The target is the bacterial DNA-binding transcriptional regulator BolA.

Target sequence: MSVGGAMSRRIESKVFDGFHPVHLEVNNESYMHNVPAGAESHFRLLIVSEQFEGKSAVQRHQAVYAILADEVKNDIHALGLQTLTPSEWQADQERNESPECLGDGKAET

Starting minibinder: SRMEEYAREQAEAMGELIVEYGLSPEMIYDIIEKVKKEVPDFDEFKKTFLEVLGKVLKEAENQ

Co-folded model of the target and the binder:
């Protein structure tokens, strides 16, 4: 569900077209700064895409900035990026798997 | 060292991003925080990385 305005939807659309992510979160964080109410100037993104495989943090930022060049140059003031491959994202989620699963005793200690 | 070579390469790439996109201080900080998480010894990496980044940005300012 998108509760953001036009900029949030614009970012979401361009990121989907550019990265074909298996998971995407676009969060407007402008309210955390001294900006007008309803501003769309500060964003944090979670992008999960196979396209990040083999890329460093700088390279991943470069790829995102290339997709969002107009927005970064002209429209928004801050862009926080969490860029993961599906494998990286799955590993984070597996830390939260139930320790009560039937199995070989891999319970959290 | 391999760490120094890597740090130099990353700093040069980051400097190009900062100049090309006119990155704000908040965007620059975000990149650095993510680099910090990916390297095993950021204290060793940081010295070369910041030195080269500063040089790249200073040279871009003079052009």
């Amino acid at each position: 569900m998108s509760v953001g305005g036009a900029m949030s939807r614009r970012i979401e659309s361009k990121v989907f077209d550019g990265f074909h992510p298996v998971h995407l979160e676009v969060n407007n964080e402008s309210y955390m700064h001294n900006v007008p109410a309803g501003a769309e100037s500060h964003f944090r993104l979670l992008i999960v895409s196979e396209q990040f495989e083999g890329k460093s943090a700088v390279q991943r930022h470069q790829a995102v900035y290339a997709i969002l060049a107009d927005e970064v140059k002209n429209d928004i003031h801050a862009l926080g990026l969490q860029t993961l491959t599906p494998s990286e994202w799955q590993a984070d989620q597996e830390r939260n798997e139930s320790p009560e699963c039937l199995g070989d005793g891999k319970a959290e200690t | 060292s391999r760490m120094e070579e890597y740090a130099r390469e990353q700093a040069e790439a980051m400097g190009e991003l900062i100049v090309e996109y006119g990155l704000s201080p908040e965007m620059i900080y975000d990149i650095i925080e993510k680099v910090k998480k990916e390297v095993p010894d950021f204290d060793e990496f940081k010295k070369t990385f910041l030195e080269v980044l500063g040089k790249v940005l200073k040279e871009a300012e003079n052009q």

All structures and mutation effects here are computed predictions rather than measurements.

Q: Binder K34 rests against target H61 and hydrogen-bonds to the backbone of target L81. After K34S, how well is the binder predicted to bind?

A: About as well as before, so the starting design remains the current lead. Serine only grazes the target, suggesting that lysine's contacts add little.

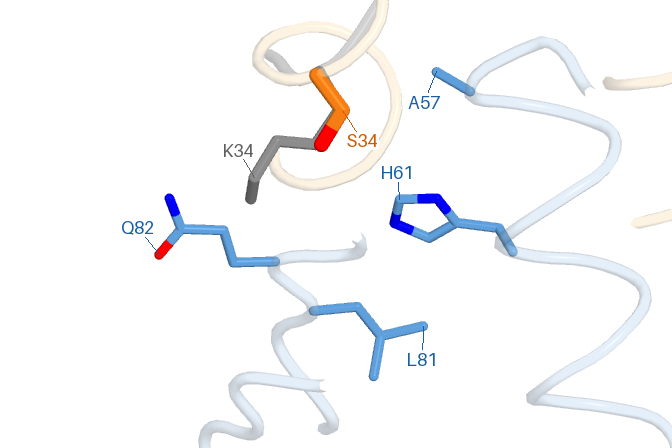
K34S beside target A57, H61, L81 and Q82, with the old side chain gray, the new one orange and target residues blue. These views use one predicted model apiece and draw its polar contacts as dashes; some don't hold up in repeat predictions, and the text doesn't count them.

Q: Binder L23 and I31 touch target Y65, while I31 and K34 meet target H61. Should I expect L23E+I31R+K34H to boost binding?

A: No, expect a steep decline, with no reliable placement of the binder. Putting charges where two hydrophobic side chains cover target Y65 is a plausible cause.

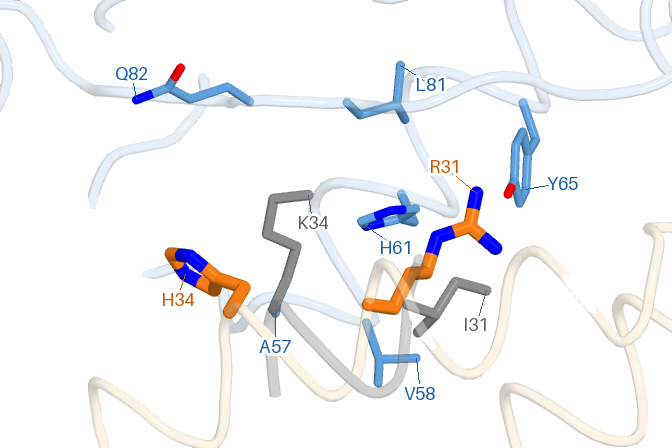
I31R and K34H, overlaid on the earlier pose, near target H61, Y65 and L81.

Q: Binder Y21 lies against target Y65, A69, V72 and K73. Binder S24 and E26 hydrogen-bond to the target's H77 backbone and H42, respectively. Is Y21V+S24L+E26S predicted to improve on the current lead?

A: No, it is a big step backward, and no convincing complex emerges. Valine may be too short to replace the ring, though any of the three mutations could contribute.

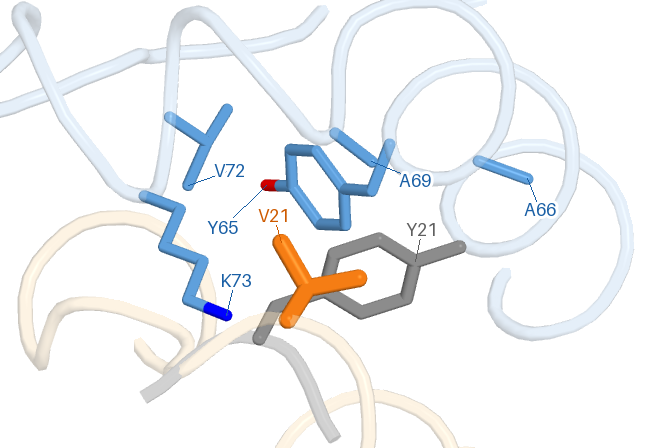
Y21V beside target Y65, A69, V72 and K73.

Q: Binder E26, K34 and E38 hydrogen-bond to the target's H42, L81 backbone and A57 backbone, respectively. What is the expected effect of E26D+K34R+E38D?

A: Binding is expected to weaken. R34 and D38 keep the backbone bonds, and R34 also reaches target Q82, but the aspartates give up target H42 and S56, probably because they are shorter.

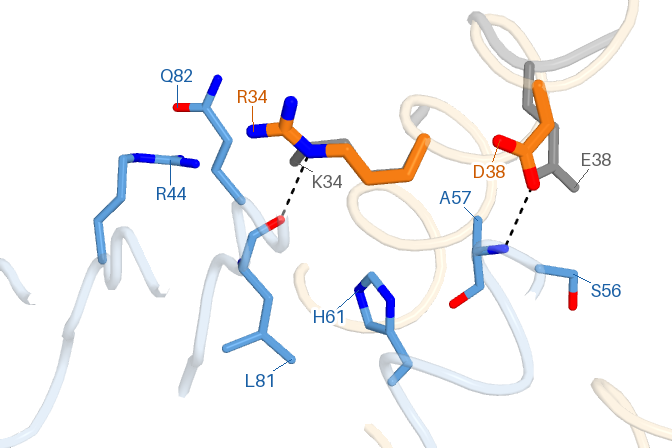
K34R and E38D near target S56, A57, H61, L81 and Q82.

Q: L23, in the binder's loop, leans on target Y65. After L23F, how does predicted binding look?

A: Much weaker. F23 finds no stable contact, and the binder shifts, losing its D30 bond to target H61 and its K34 bond to target L81. The ring may be too bulky here.

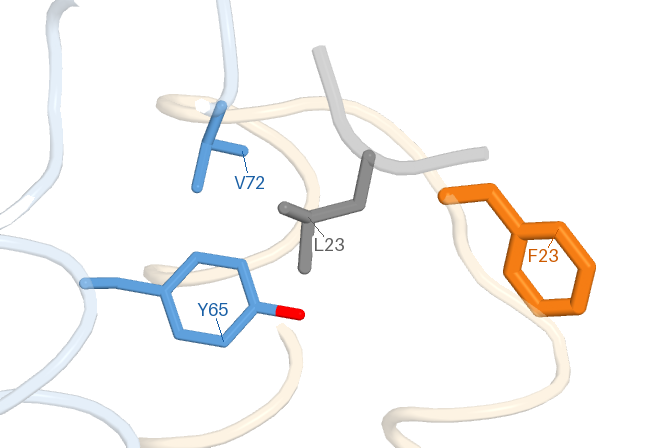
L23F beside target Y65 and V72.

Q: Y21, on the binder's first helix, spans target Y65, A69, V72 and K73. Should I expect Y21F to help binding?

A: No, expect a decline. The ring keeps those neighbors, while the binder's A13 backbone gains a hydrogen bond to target Q62 and its D30 loses one to target H61. The hydroxyl seems to matter, though its local contacts don't explain why.

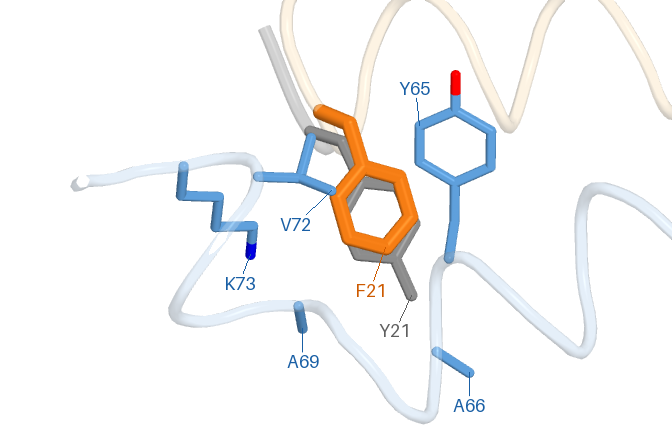
Y21F among target Y65, A66, A69, V72 and K73.

Q: Binder S24, E26 and E38 hydrogen-bond to target H77, H42 and A57, respectively. Is S24G+E26Q+E38Y predicted to beat the current lead?

A: No, it falls far behind, with no dependable binding position. A floppier loop or a bulky ring beside target A57 could be responsible.

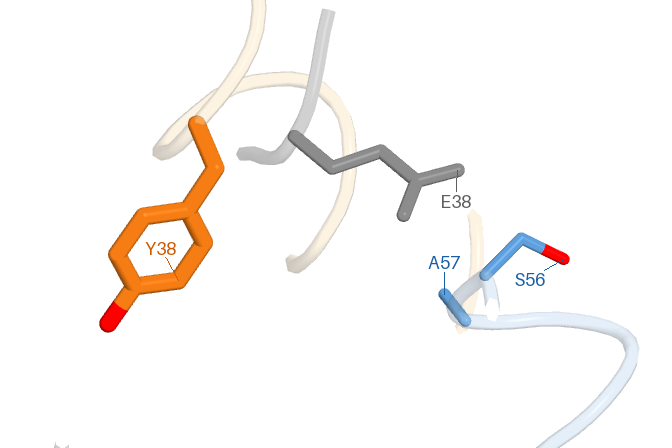
E38Y, overlaid on the earlier pose, near target S56 and A57.

Q: Binder E20 grazes target K73, E26 bonds to target H42, and M27 nestles against target V72, I76, H77 and A78. What is E20D+E26A+M27F expected to do?

A: It is expected to enhance binding, and this design becomes the current lead. F27 keeps methionine's partners and adds target L79, while binder Y21 gains a hydrogen bond to the target's A66 backbone. A26 touches target A78 without the H42 bond, and D20 stays peripheral. The ring plausibly fills this largely hydrophobic patch better, but its contribution isn't isolated.

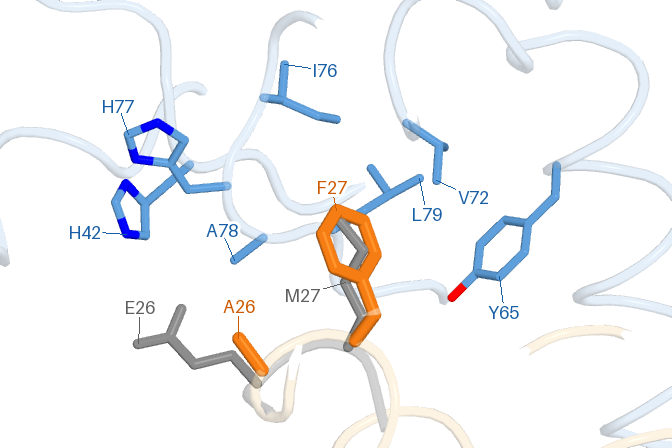
M27F and E26A near target H42, V72, I76, A78 and L79.

Q: A13, on the binder's first helix, scarcely reaches target V58. After A13V, how well is the binder predicted to bind?

A: Better than before, so A13V joins the current lead. Valine presses against target V58 and Q62, and binder I31 replaces M14 as another partner for that V58. The two extra methyl groups probably fill a gap.

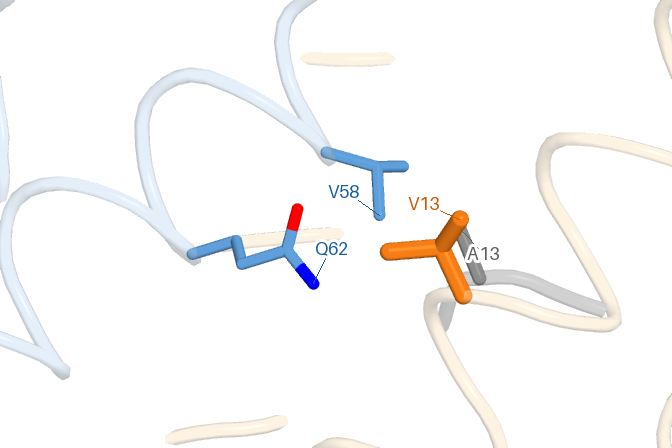
A13V beside target V58 and Q62.

Q: Binder L17 touches target Q62 and Y65, while Y21 and K34 bond to the target backbone at A66 and L81. Should I expect a boost from L17V+Y21F+K34L?

A: No, expect a large drop, with the binder's position uncertain. Y21F already hurts alone in the starting design, and shortening L17 may loosen the packing further.

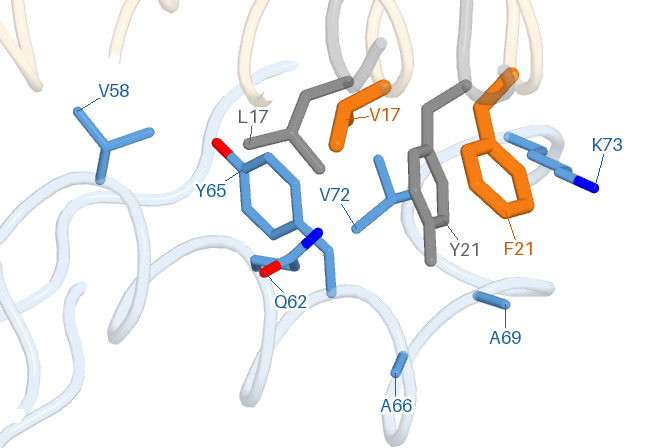
Y21F and L17V, overlaid on the earlier pose, near target Q62, Y65 and A66.

Q: Binder L23 touches target Y65, F27 covers the patch around target V72, and E38 meets target S56 and A57. Is L23F+F27L+E38D a predicted improvement?

A: No, it is a major setback, without a trustworthy complex. L23F's earlier effect may be enough to explain it, leaving the other two hard to judge.

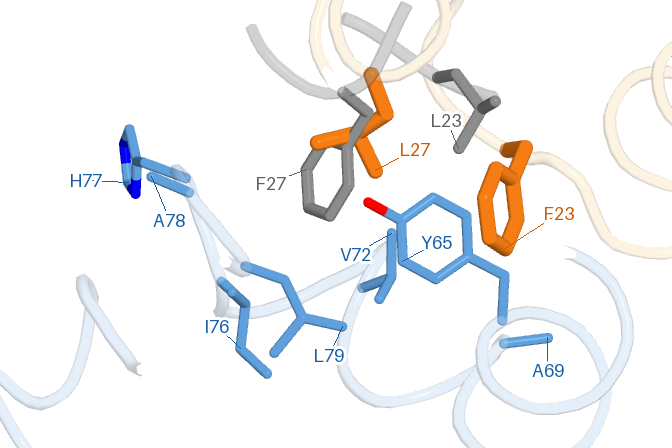
F27L and L23F near target Y65, V72, I76 and L79.

Q: Binder D20 skims target K73, V35 skims target A57 and V58, and F27 reaches from target Y65 to L79. What is the expected effect of D20K+F27L+V35Y?

A: Predicted binding falls sharply, and no clear arrangement emerges. Leucine may underfill the ring's space, or tyrosine may crowd the interface.

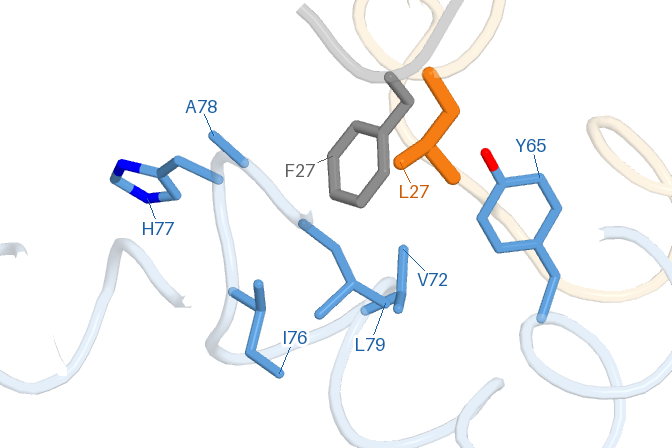
F27L beside target Y65, V72, I76 and L79.

Q: Binder Q10 and Y21 hydrogen-bond to target S56 and A66, and I31 contacts target V58, H61 and Y65. After Q10F+Y21F+I31M, how does modelled binding fare?

A: Far worse, with no credible docking. Neither phenylalanine side chain can make the old hydrogen bond, which probably contributes.

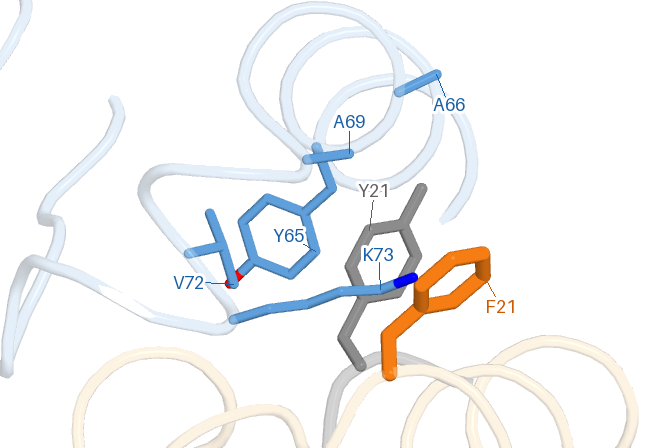
Y21F, overlaid on the earlier pose, near target Y65, A66 and K73.

Q: In the current lead, loop residue S24 only brushes target H77. Should I expect S24N to strengthen binding?

A: No, expect a severe decline. N24 makes no lasting contact. Despite new packing by binder L17 and K34, Y21 loses its bond to target A66, A26 leaves target A78, and F27 leaves target Y65. Serine may shape the loop that positions these residues.

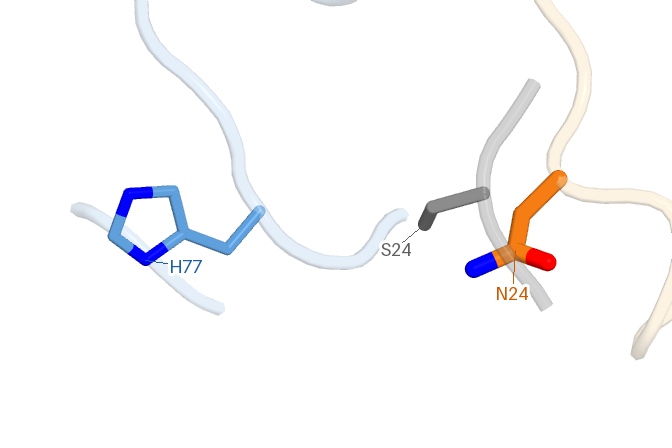
S24N beside target H77.

Q: Binder E16 hardly meets target Q62, while Y21 and F27 share target Y65 and V72. Is E16I+Y21F+F27I predicted to surpass the current lead?

A: No, it is much worse, and its placement is unresolved. Losing both the Y21 hydroxyl and the F27 ring is a likely reason.

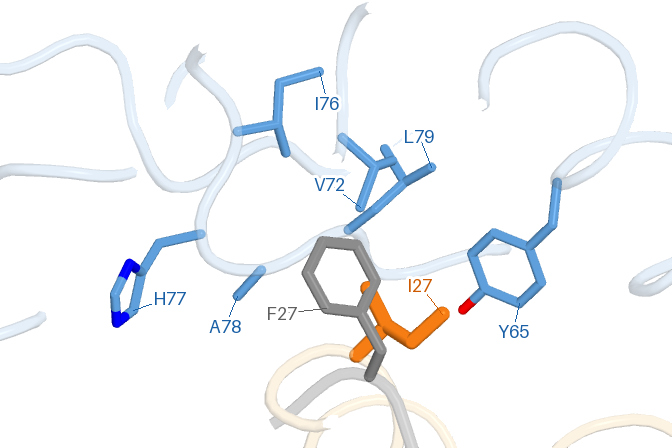
F27I among target Y65, V72, I76 and L79.

Q: Binder Y6 grazes target S56, Q10 bonds to it, and Y21 lies along the target helix from Y65 to K73. What should Y6F+Q10E+Y21N do?

A: It is expected to diminish binding greatly. F6 touches target S56, and E10 keeps the bond and adds target V58, but N21 retains only target K73. The lost ring packing is the likeliest cause.

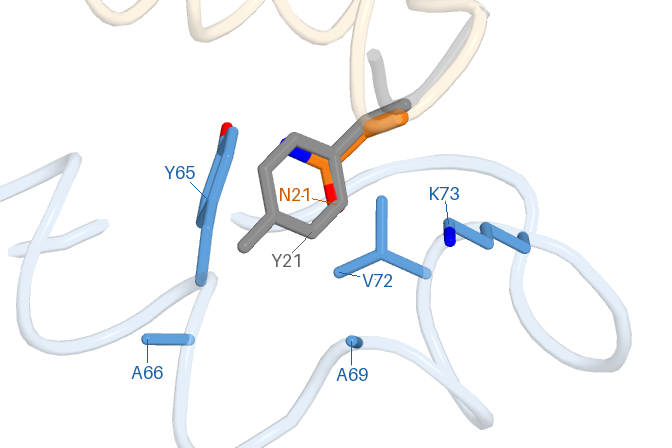
Y21N beside target Y65, A69, V72 and K73.

Q: Binder V13 contacts target V58 and Q62, M14 skims target V58, and Y21 sits against target Y65 and A69. After V13L+M14K+Y21Q, how strong is predicted binding?

A: Much weaker, with no well-defined complex. Glutamine probably cannot replace tyrosine's flat surface, although the other mutations may also hurt.

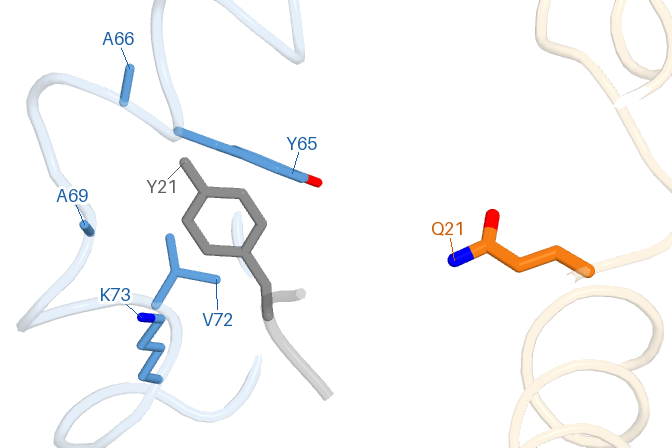
Y21Q, overlaid on the earlier pose, near target Y65, A69 and V72.

Q: D30, on the binder's second helix, touches target G80 and hydrogen-bonds to the target's H61 and L81 backbone. Should I expect D30A to boost binding?

A: No, expect a large loss. This mutation alone leaves the binder without a reliable position, suggesting that the carboxylate anchors it between the target's helix and strand.

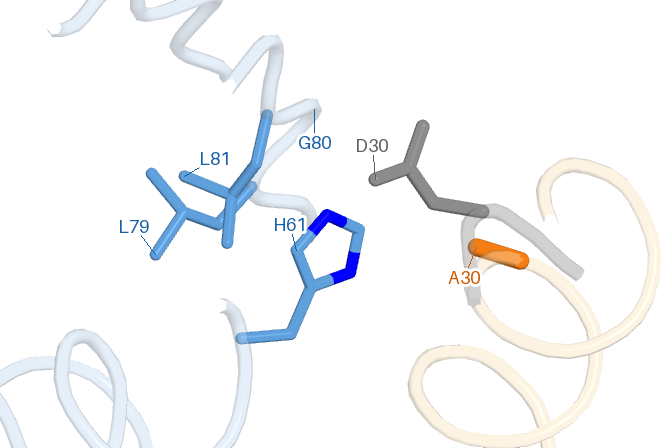
D30A beside target H61, L79, G80 and L81.

Q: Binder V13 and I31 share target V58, while Y21 and I31 share target Y65. Is V13T+Y21L+I31T predicted to be an improvement?

A: No, it is a long step backward, with no convincing fit. The threonines bring polar groups to hydrophobic contacts, and leucine removes both ring and hydroxyl, any of which could hurt.

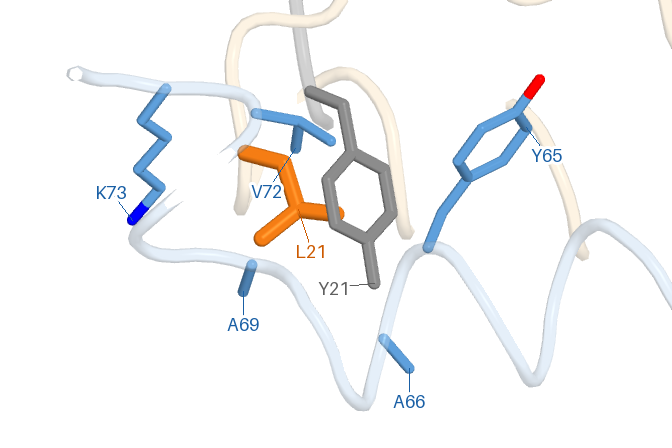
Y21L beside target Y65, A66, A69, V72 and K73.

The best design carries A13V+E20D+E26A+M27F and is predicted to bind far better than the start, with a confidently modelled interface.

Final sequence: SRMEEYAREQAEVMGELIVDYGLSPAFIYDIIEKVKKEVPDFDEFKKTFLEVLGKVLKEAENQ

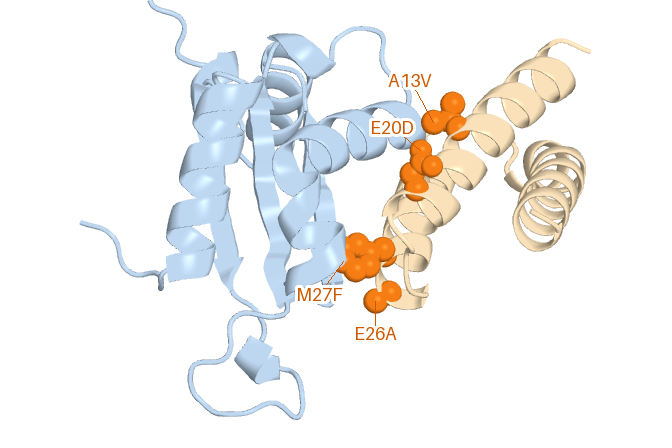
The final complex, with the target pale blue, the binder pale orange and side chains that differ from the start as orange spheres.

Against BolA, the predictions favor a hydrophobic face held in place by a few polar anchors. On the binder, that means tyrosine at 21, with both ring and hydroxyl, and aspartate at 30 bridging target H61 and the L81 backbone. Valine at 13 suits target V58 and Q62. Phenylalanine at 27 appears to suit the patch around target V72 and I76, though it is never tested alone. Binder L17, L23 and I31 complete the cover over target Y65.

At the edge, binder Q10 and E38 hydrogen-bond to target S56 and A57, but their individual worth is untested, and K34 tolerates serine in the starting design. The predictions argue against replacing Y21 or D30, enlarging the binder's loop residues 23 or 24 and, more tentatively, putting charged or polar side chains into the hydrophobic face.